# M48 family metallopeptidase (Atopobiaceae): nanobody variant notes

Target, M48 family metallopeptidase from Atopobiaceae: MAGSSRCPGAPPPDEVYRAEVARRLPEVAARMERAVGARASGWQLRAMSTRWGSCTPGTGRIRINVRLAAYPPACLDYVVAHELTHLLEPGHGERFHVLLARAYPDERAIRALLRRPPHDVAATDSFPAGNTHETAAG

Starting nanobody, the first reference, numbered sequentially along the chain: QVQLQESGGGLVQAGGSLRLSCAASGSTLSGYVVGWYRQAPGKQRELVAVIGGGRTYYADSVKGRFTISRDNAKNTVYLQMDSLRPEDTAVYYCNAYNPSDPLRQYWGQGTQVTVSS

This is the structural model for those sequences.
């Protein structure tokens, strides 16, 4: 639900967020797998209440919170890079941050955005288009 | 594996109606999340409507004028577009994916809708 003090329109249902993350994820995953140097074995899209993503290092499966679609596009990039880094380093110590910084150098600003309600930070960047130099093909 | 074909686009006067079809082959769309997107010249592709999980959703710009529906027997998803406006002019694309395999996205080739004033 939106947290605005005005009477805004109802927030989109999780299925809209899922569709938008699903649309963006193939390109984001490919780019971040190259930047991090790790490849996930599988991806799941979930509406999650307590986290933006998770990684099961033993299987290589990554879960992405669909509600990231309500945030600036860089937030999805960051969470994907963060979870891919867990394929290389399970903890959050110095080595994790060194590896993550190669793909995403300044996580502080993005983490600050992710702590805020989505209404306050994301409205102008919703539903960005895909790569403009390629046409859609079935 | 899944192939999508849009049809039903064309030229129509403002206030008119069109029905777009997205027919699937290679696999059933049952269980898939299916969306209609549109892209006007010089603009980014935008979501128009989604059907999946027993629910539908519409962008604010089309709510009340457009209706998405699914006919599983014909393996087809429709977008009924009523009260068309010149700003609805765009190429309309059908998109589908199985929630269990979200990196595998299917897109149609698009169908042109042109609304004259």

All structures and binding outcomes here are computed estimates, not measurements, and would need experimental confirmation.

## p.Gly52His, p.Leu103Tyr and p.Gln105Tyr

The p.Gly52His, p.Leu103Tyr and p.Gln105Tyr variant looks like a worse binder than the reference, by prediction. In the reference, CDR2 Gly52 only grazes target Glu15. In CDR3, Leu103 sits against target Leu25, Pro26 and Trp43, while the Gln105 side chain hydrogen-bonds to the backbone of target Ala22. The variant has no reliable modelled pose, so its new contacts are unknown. Two bulky tyrosines may fit poorly where Leu and Gln sat. The reference stays unchanged.

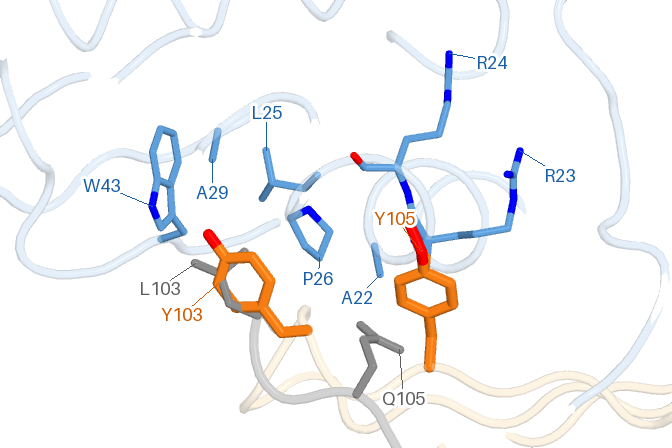
p.Leu103Tyr and p.Gln105Tyr near target Ala22, Leu25, Pro26 and Trp43; old side chains gray, new ones orange, target residues blue. Throughout, dashed lines are the polar contacts of just the one model drawn; only those that persist from model to model count as bonds in the text.

## p.Gly53Val and p.Tyr97Asp

After p.Gly53Val and p.Tyr97Asp, the binder is predicted to hold on to the target more loosely than the reference does. Gly53, in CDR2, has no steady target contact to lose. Tyr97, in CDR3, does more: its side chain hydrogen-bonds to the backbone of target Arg18, and it packs against Arg18, Ala19 and Ala22. The model cannot place the variant with confidence. Asp lacks the aromatic ring, which probably costs packing. Neither mutation is kept.

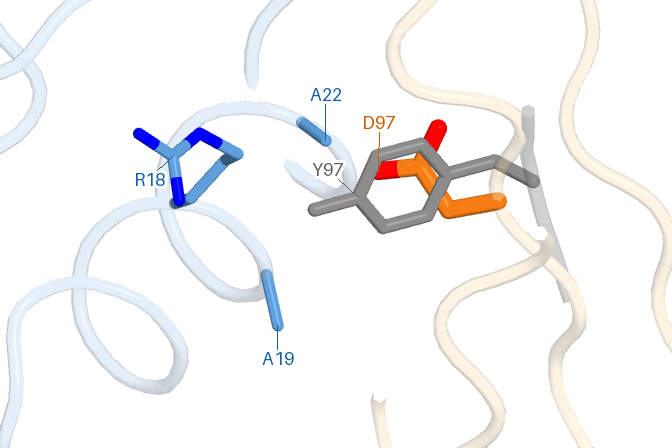
p.Tyr97Asp, laid onto the earlier design's pose, with target Arg18, Ala19 and Ala22.

## p.Tyr57Met and p.Pro102Tyr

Flagging p.Tyr57Met with p.Pro102Tyr — predicted to be looser than the reference. CDR2 Tyr57 rests on target Pro12, Pro13 and Val16, and CDR3 Pro102 on target Trp43 and Leu45. No trustworthy pose emerges for the variant, so the contacts of Met57 and Tyr102 remain unknown. Tyr is much larger than Pro and may crowd the site, though the pair cannot be separated. The reference stands.

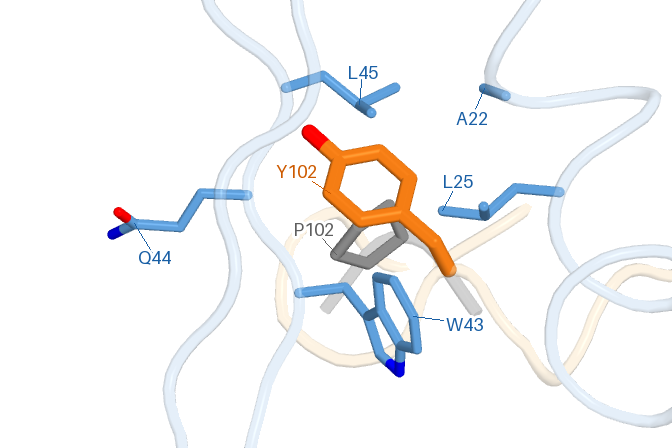
p.Pro102Tyr with target Ala22, Leu25, Trp43, Gln44 and Leu45.

## p.Tyr57Asn and p.Pro102Leu

The p.Tyr57Asn and p.Pro102Leu variant looks like a better binder than the reference, by prediction. Asn57 contacts target Pro13, Glu15 and Val16, giving up Pro12. Leu102 keeps Trp43 and Leu45 and adds target Leu25 and Gln44. The pose shifts: framework Leu47 gains target Ala19, while Tyr97 loses its packing on Arg18 and Gln105 its packing on Ala22. Leu's flexible, greasy side chain plausibly suits this largely hydrophobic patch. Both mutations carry forward into the new reference.

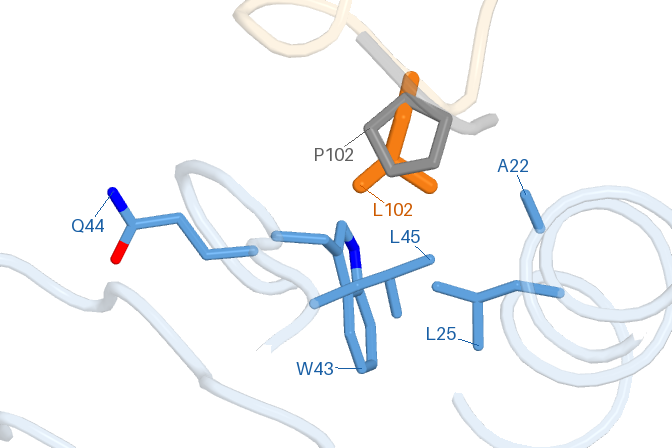
p.Pro102Leu with target Ala22, Leu25, Trp43, Gln44 and Leu45.

## p.Val50Tyr and p.Leu102Glu

After p.Val50Tyr and p.Leu102Glu, the binder is predicted to hold on to the target much more loosely than the reference does. CDR2 Val50 packs against target Ala19, and Leu102 covers Leu25, Trp43, Gln44 and Leu45. The variant yields no dependable pose. A charged Glu among mostly hydrophobic neighbors is a likely penalty, but bulky Tyr50 could contribute too. Val50 and Leu102 remain.

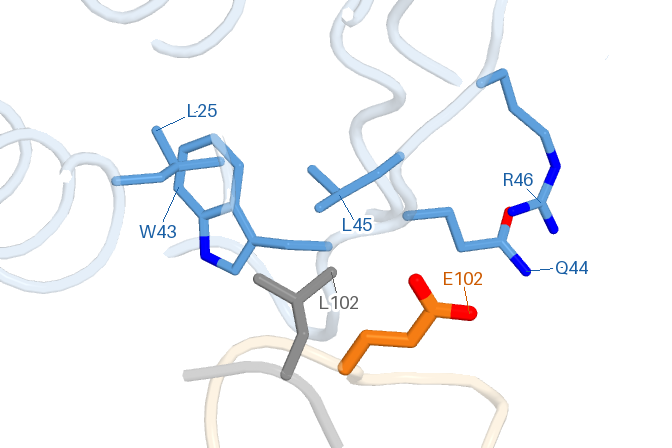
p.Leu102Glu with target Leu25, Trp43, Gln44, Leu45 and Arg46.

## p.Arg55Lys and p.Leu102Lys

Flagging p.Arg55Lys with p.Leu102Lys — predicted to be much looser than the reference. CDR2 Arg55 lies against target Glu15, and Lys would keep its positive charge. At position 102, Lys replaces a hydrophobic side chain that packs on target Leu25, Trp43, Gln44 and Leu45. The modelled complex is too uncertain to show what replaces these contacts. Placing a charge in that greasy patch is a plausible cause. The reference is retained.

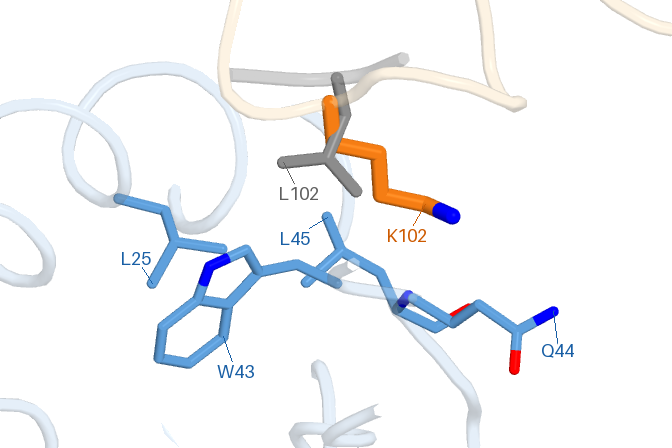
p.Leu102Lys, laid onto the earlier design's pose, with target Leu25, Trp43, Gln44 and Leu45.

## p.Tyr58Trp, p.Leu103Met and p.Gln105Asp

The p.Tyr58Trp, p.Leu103Met and p.Gln105Asp variant looks like a much worse binder than the reference, by prediction. CDR2 Tyr58 makes only slight contact with target Val16. Leu103 now packs on target Leu25, Pro26, Ala29 and Trp43; Gln105 packs on Pro26 and hydrogen-bonds to the Ala22 backbone. With no secure pose for the variant, blame cannot be assigned. Asp's negative charge and shorter side chain may suit position 105 poorly. None of the three is adopted.

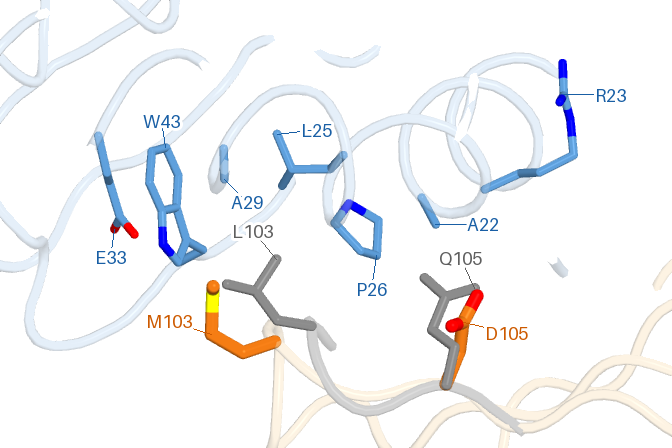
p.Leu103Met and p.Gln105Asp, laid onto the earlier design's pose, near target Ala22, Leu25, Pro26 and Trp43.

## p.Leu102Ile and p.Leu103Phe

After p.Leu102Ile and p.Leu103Phe, the binder is predicted to hold on to the target much more loosely than the reference does. Both new side chains are hydrophobic, so polarity does not account for the result. Leu102 and Leu103 share target Leu25 and Trp43, with Leu102 also reaching Gln44 and Leu45, and Leu103 reaching Pro26 and Ala29. The variant's placement is unresolved; altered side-chain shape may disturb the fit. Both leucines stay.

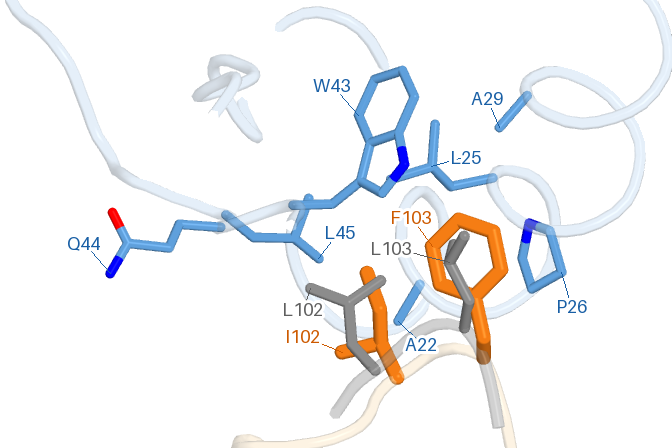
p.Leu102Ile and p.Leu103Phe with target Leu25, Pro26, Ala29, Trp43 and Leu45.

## p.Val50Ile and p.Leu102Glu

Flagging p.Val50Ile with p.Leu102Glu — predicted to be much looser than the reference. Ile50 is only slightly larger than the Val that packs on target Ala19. Glu102 again puts a charge where Leu meets target Leu25, Trp43, Gln44 and Leu45. That charge is the likelier problem, although the mutations are not tested apart and no firm pose is available. The reference does not change.

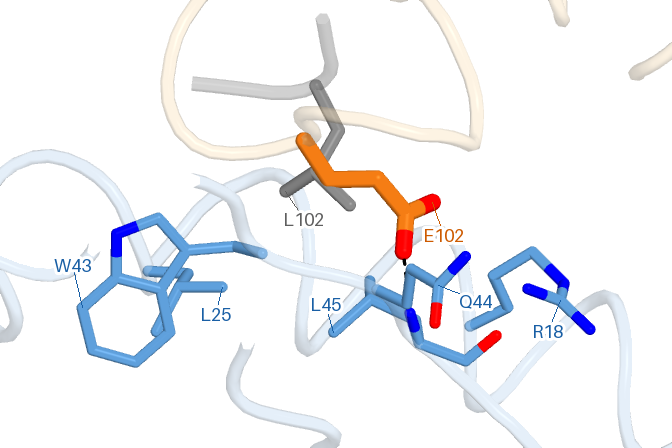
p.Leu102Glu with target Arg18, Leu25, Trp43, Gln44 and Leu45.

## p.Leu102Asn, p.Leu103Ile and p.Gln105Asp

The p.Leu102Asn, p.Leu103Ile and p.Gln105Asp variant looks like a much worse binder than the reference, by prediction. All three positions are in CDR3. The two leucines cover the target's Leu25 and Trp43 region, and Gln105 binds the Ala22 backbone. The model gives no clear replacement for these contacts. Polar Asn at 102 probably gives up hydrophobic packing, but the other changes confound the reading. All three original residues are kept.

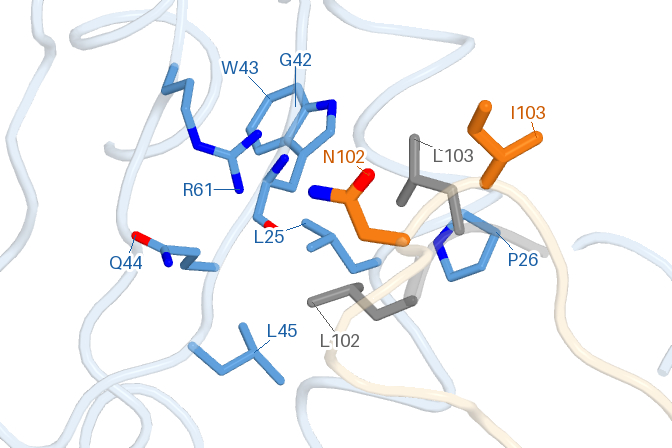
p.Leu102Asn and p.Leu103Ile, laid onto the earlier design's pose, near target Leu25, Pro26, Trp43 and Leu45.

## p.Val50Leu and p.Leu103Asp

After p.Val50Leu and p.Leu103Asp, the binder is predicted to hold on to the target much more loosely than the reference does. Val50 touches target Ala19, while Leu103 sits among Leu25, Pro26, Ala29 and Trp43. The new arrangement cannot be read from the model. Asp brings a charge into hydrophobic surroundings, a reasonable explanation that leaves the effect of Leu50 open. Neither mutation carries forward.

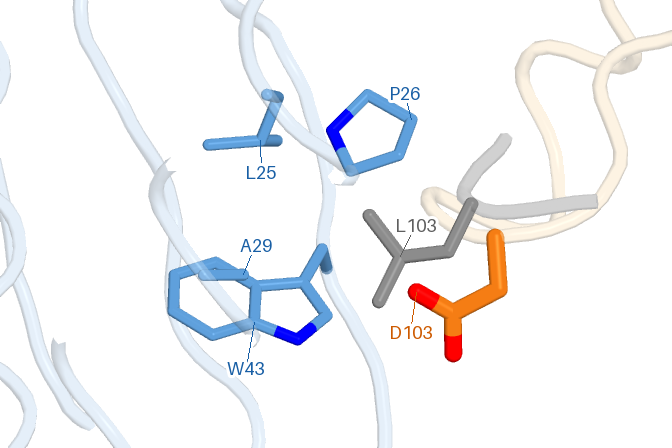
p.Leu103Asp, laid onto the earlier design's pose, with target Leu25, Pro26, Ala29 and Trp43.

## p.Val50Glu and p.Tyr97Trp

Flagging p.Val50Glu with p.Tyr97Trp — predicted to be much looser than the reference. Val50 packs on target Ala19, and Tyr97 on Ala22. Trp97 keeps an aromatic ring but is larger; Glu50 replaces a small hydrophobic side chain with a charged one. That charge may be costly beside Ala19, yet without a credible pose the two effects remain tangled. Val50 and Tyr97 stay in place.

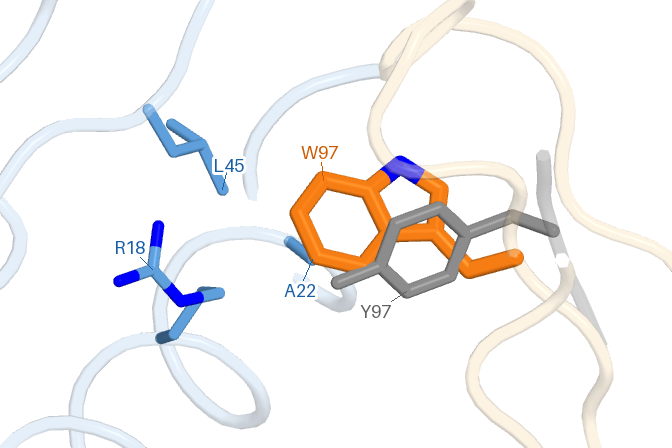
p.Tyr97Trp, laid onto the earlier design's pose, with target Arg18, Ala22 and Leu45.

## p.Arg55His and p.Leu103Ile

The p.Arg55His and p.Leu103Ile variant looks like a much worse binder than the reference, by prediction. Arg55 packs on target Glu15, and Leu103 on Leu25, Pro26, Ala29 and Trp43. Ile preserves hydrophobicity but changes shape, while His is typically less positively charged than Arg. Weaker charge pairing near Glu15 is possible, but the variant's pose is too doubtful to test it. The reference is unaltered.

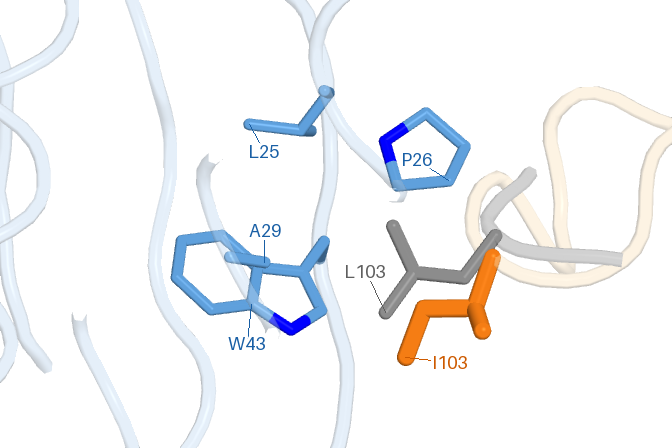
p.Leu103Ile, laid onto the earlier design's pose, with target Leu25, Pro26, Ala29 and Trp43.

## p.Gly52Arg, p.Asn98Leu and p.Leu102Val

After p.Gly52Arg, p.Asn98Leu and p.Leu102Val, the binder is predicted to hold on to the target more tightly than the reference does. Arg52 forms a salt bridge with target Glu15 and packs on Arg18, despite the like charge there. CDR3 position 98 has no steady target contact before or after. Val102 keeps Trp43 and Leu45, gains Ala22, and loses Leu25 and Gln44. The new salt bridge plausibly helps, though the variant does not isolate it. All three mutations enter the reference.

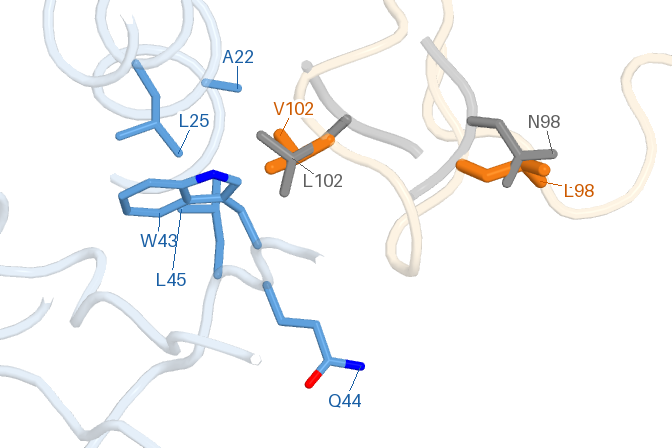
p.Leu102Val and p.Asn98Leu near target Ala22, Leu25, Trp43, Gln44 and Leu45.

## p.Pro99Arg and p.Ser100Asp

Flagging p.Pro99Arg with p.Ser100Asp — predicted to be looser than the reference. Here the model does offer contacts. CDR3 Pro99 lightly touches target Trp43 and Gln44; Arg99 has no steady contact. The Ser100 backbone hydrogen-bonds to target Arg61, whereas Asp100 hydrogen-bonds to Gln44 instead. One polar contact replaces another, so the contacts do not fully explain the decline. Pro99 and Ser100 remain.

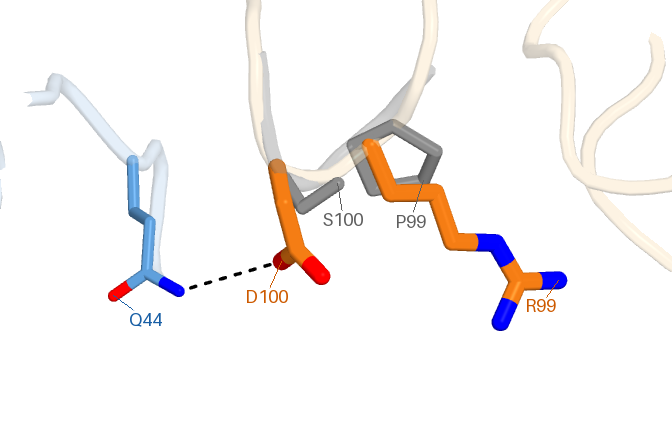
p.Pro99Arg and p.Ser100Asp with target Gln44.

## p.Pro99Glu and p.Val102Leu

The p.Pro99Glu and p.Val102Leu variant looks like a better binder than the reference, by prediction. Glu99 makes only slight contact with target Arg18 and Trp43. Leu102 keeps Ala22, Trp43 and Leu45 and regains Leu25. Elsewhere, Val50 packs on Ala19 and framework Trp107 on Arg23. Leu's longer side chain probably fills the hydrophobic patch better than Val, but Glu99 may also contribute. Both mutations are carried forward.

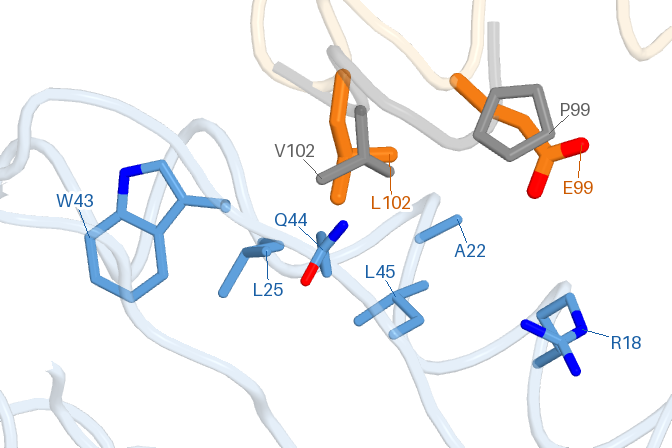
p.Val102Leu and p.Pro99Glu near target Arg18, Ala22, Leu25, Trp43 and Leu45.

## Final design

The last reference is the best overall, and is predicted to bind much more tightly than the start. It carries p.Gly52Arg, p.Tyr57Asn, p.Asn98Leu, p.Pro99Glu and p.Pro102Leu.

Final nanobody: QVQLQESGGGLVQAGGSLRLSCAASGSTLSGYVVGWYRQAPGKQRELVAVIRGGRTNYADSVKGRFTISRDNAKNTVYLQMDSLRPEDTAVYYCNAYLESDLLRQYWGQGTQVTVSS

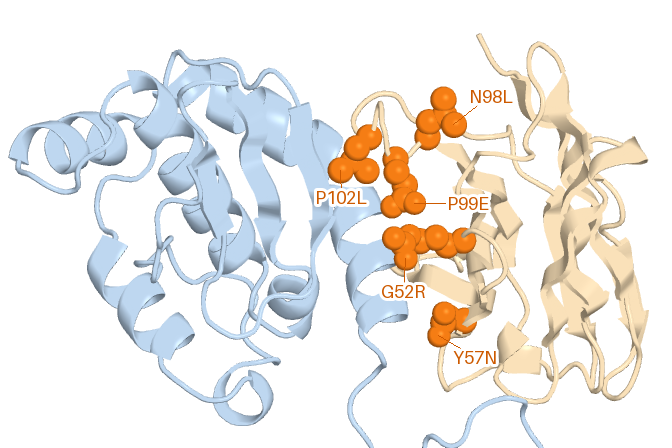
The whole final complex, target pale blue and binder pale orange, with side chains that differ from the start as orange spheres.

## What this target wants from a binder

The predictions favor a hydrophobic CDR3 centered on Leu102 and Leu103, set against target Leu25, Trp43 and their neighbors. Position 102 tolerates Val in one improved variant, but Leu appears in the best design. Charged, polar or bulky aromatic replacements there all occur in weaker predicted variants. At 103, every replacement tried accompanies a decline, even hydrophobic ones, so keeping Leu is the cautious choice.

Near the target's Ala19 and Ala22, the predictions favor a small hydrophobic Val50, an aromatic Tyr97 and a Gln105 whose side chain can reach the Ala22 backbone. Replacements at these sites fare worse, always alongside other mutations.

Around target Glu15, a positive side chain at 52 looks useful, and Arg55 is best left alone. Asn57 is compatible with the improved pose. At 99, Glu appears in a gain and Arg in a loss, which hints at a preference for negative charge near target Arg18 without proving it. The main things to avoid are charges in the Leu25 and Trp43 patch and several simultaneous changes to the CDR3 contacts.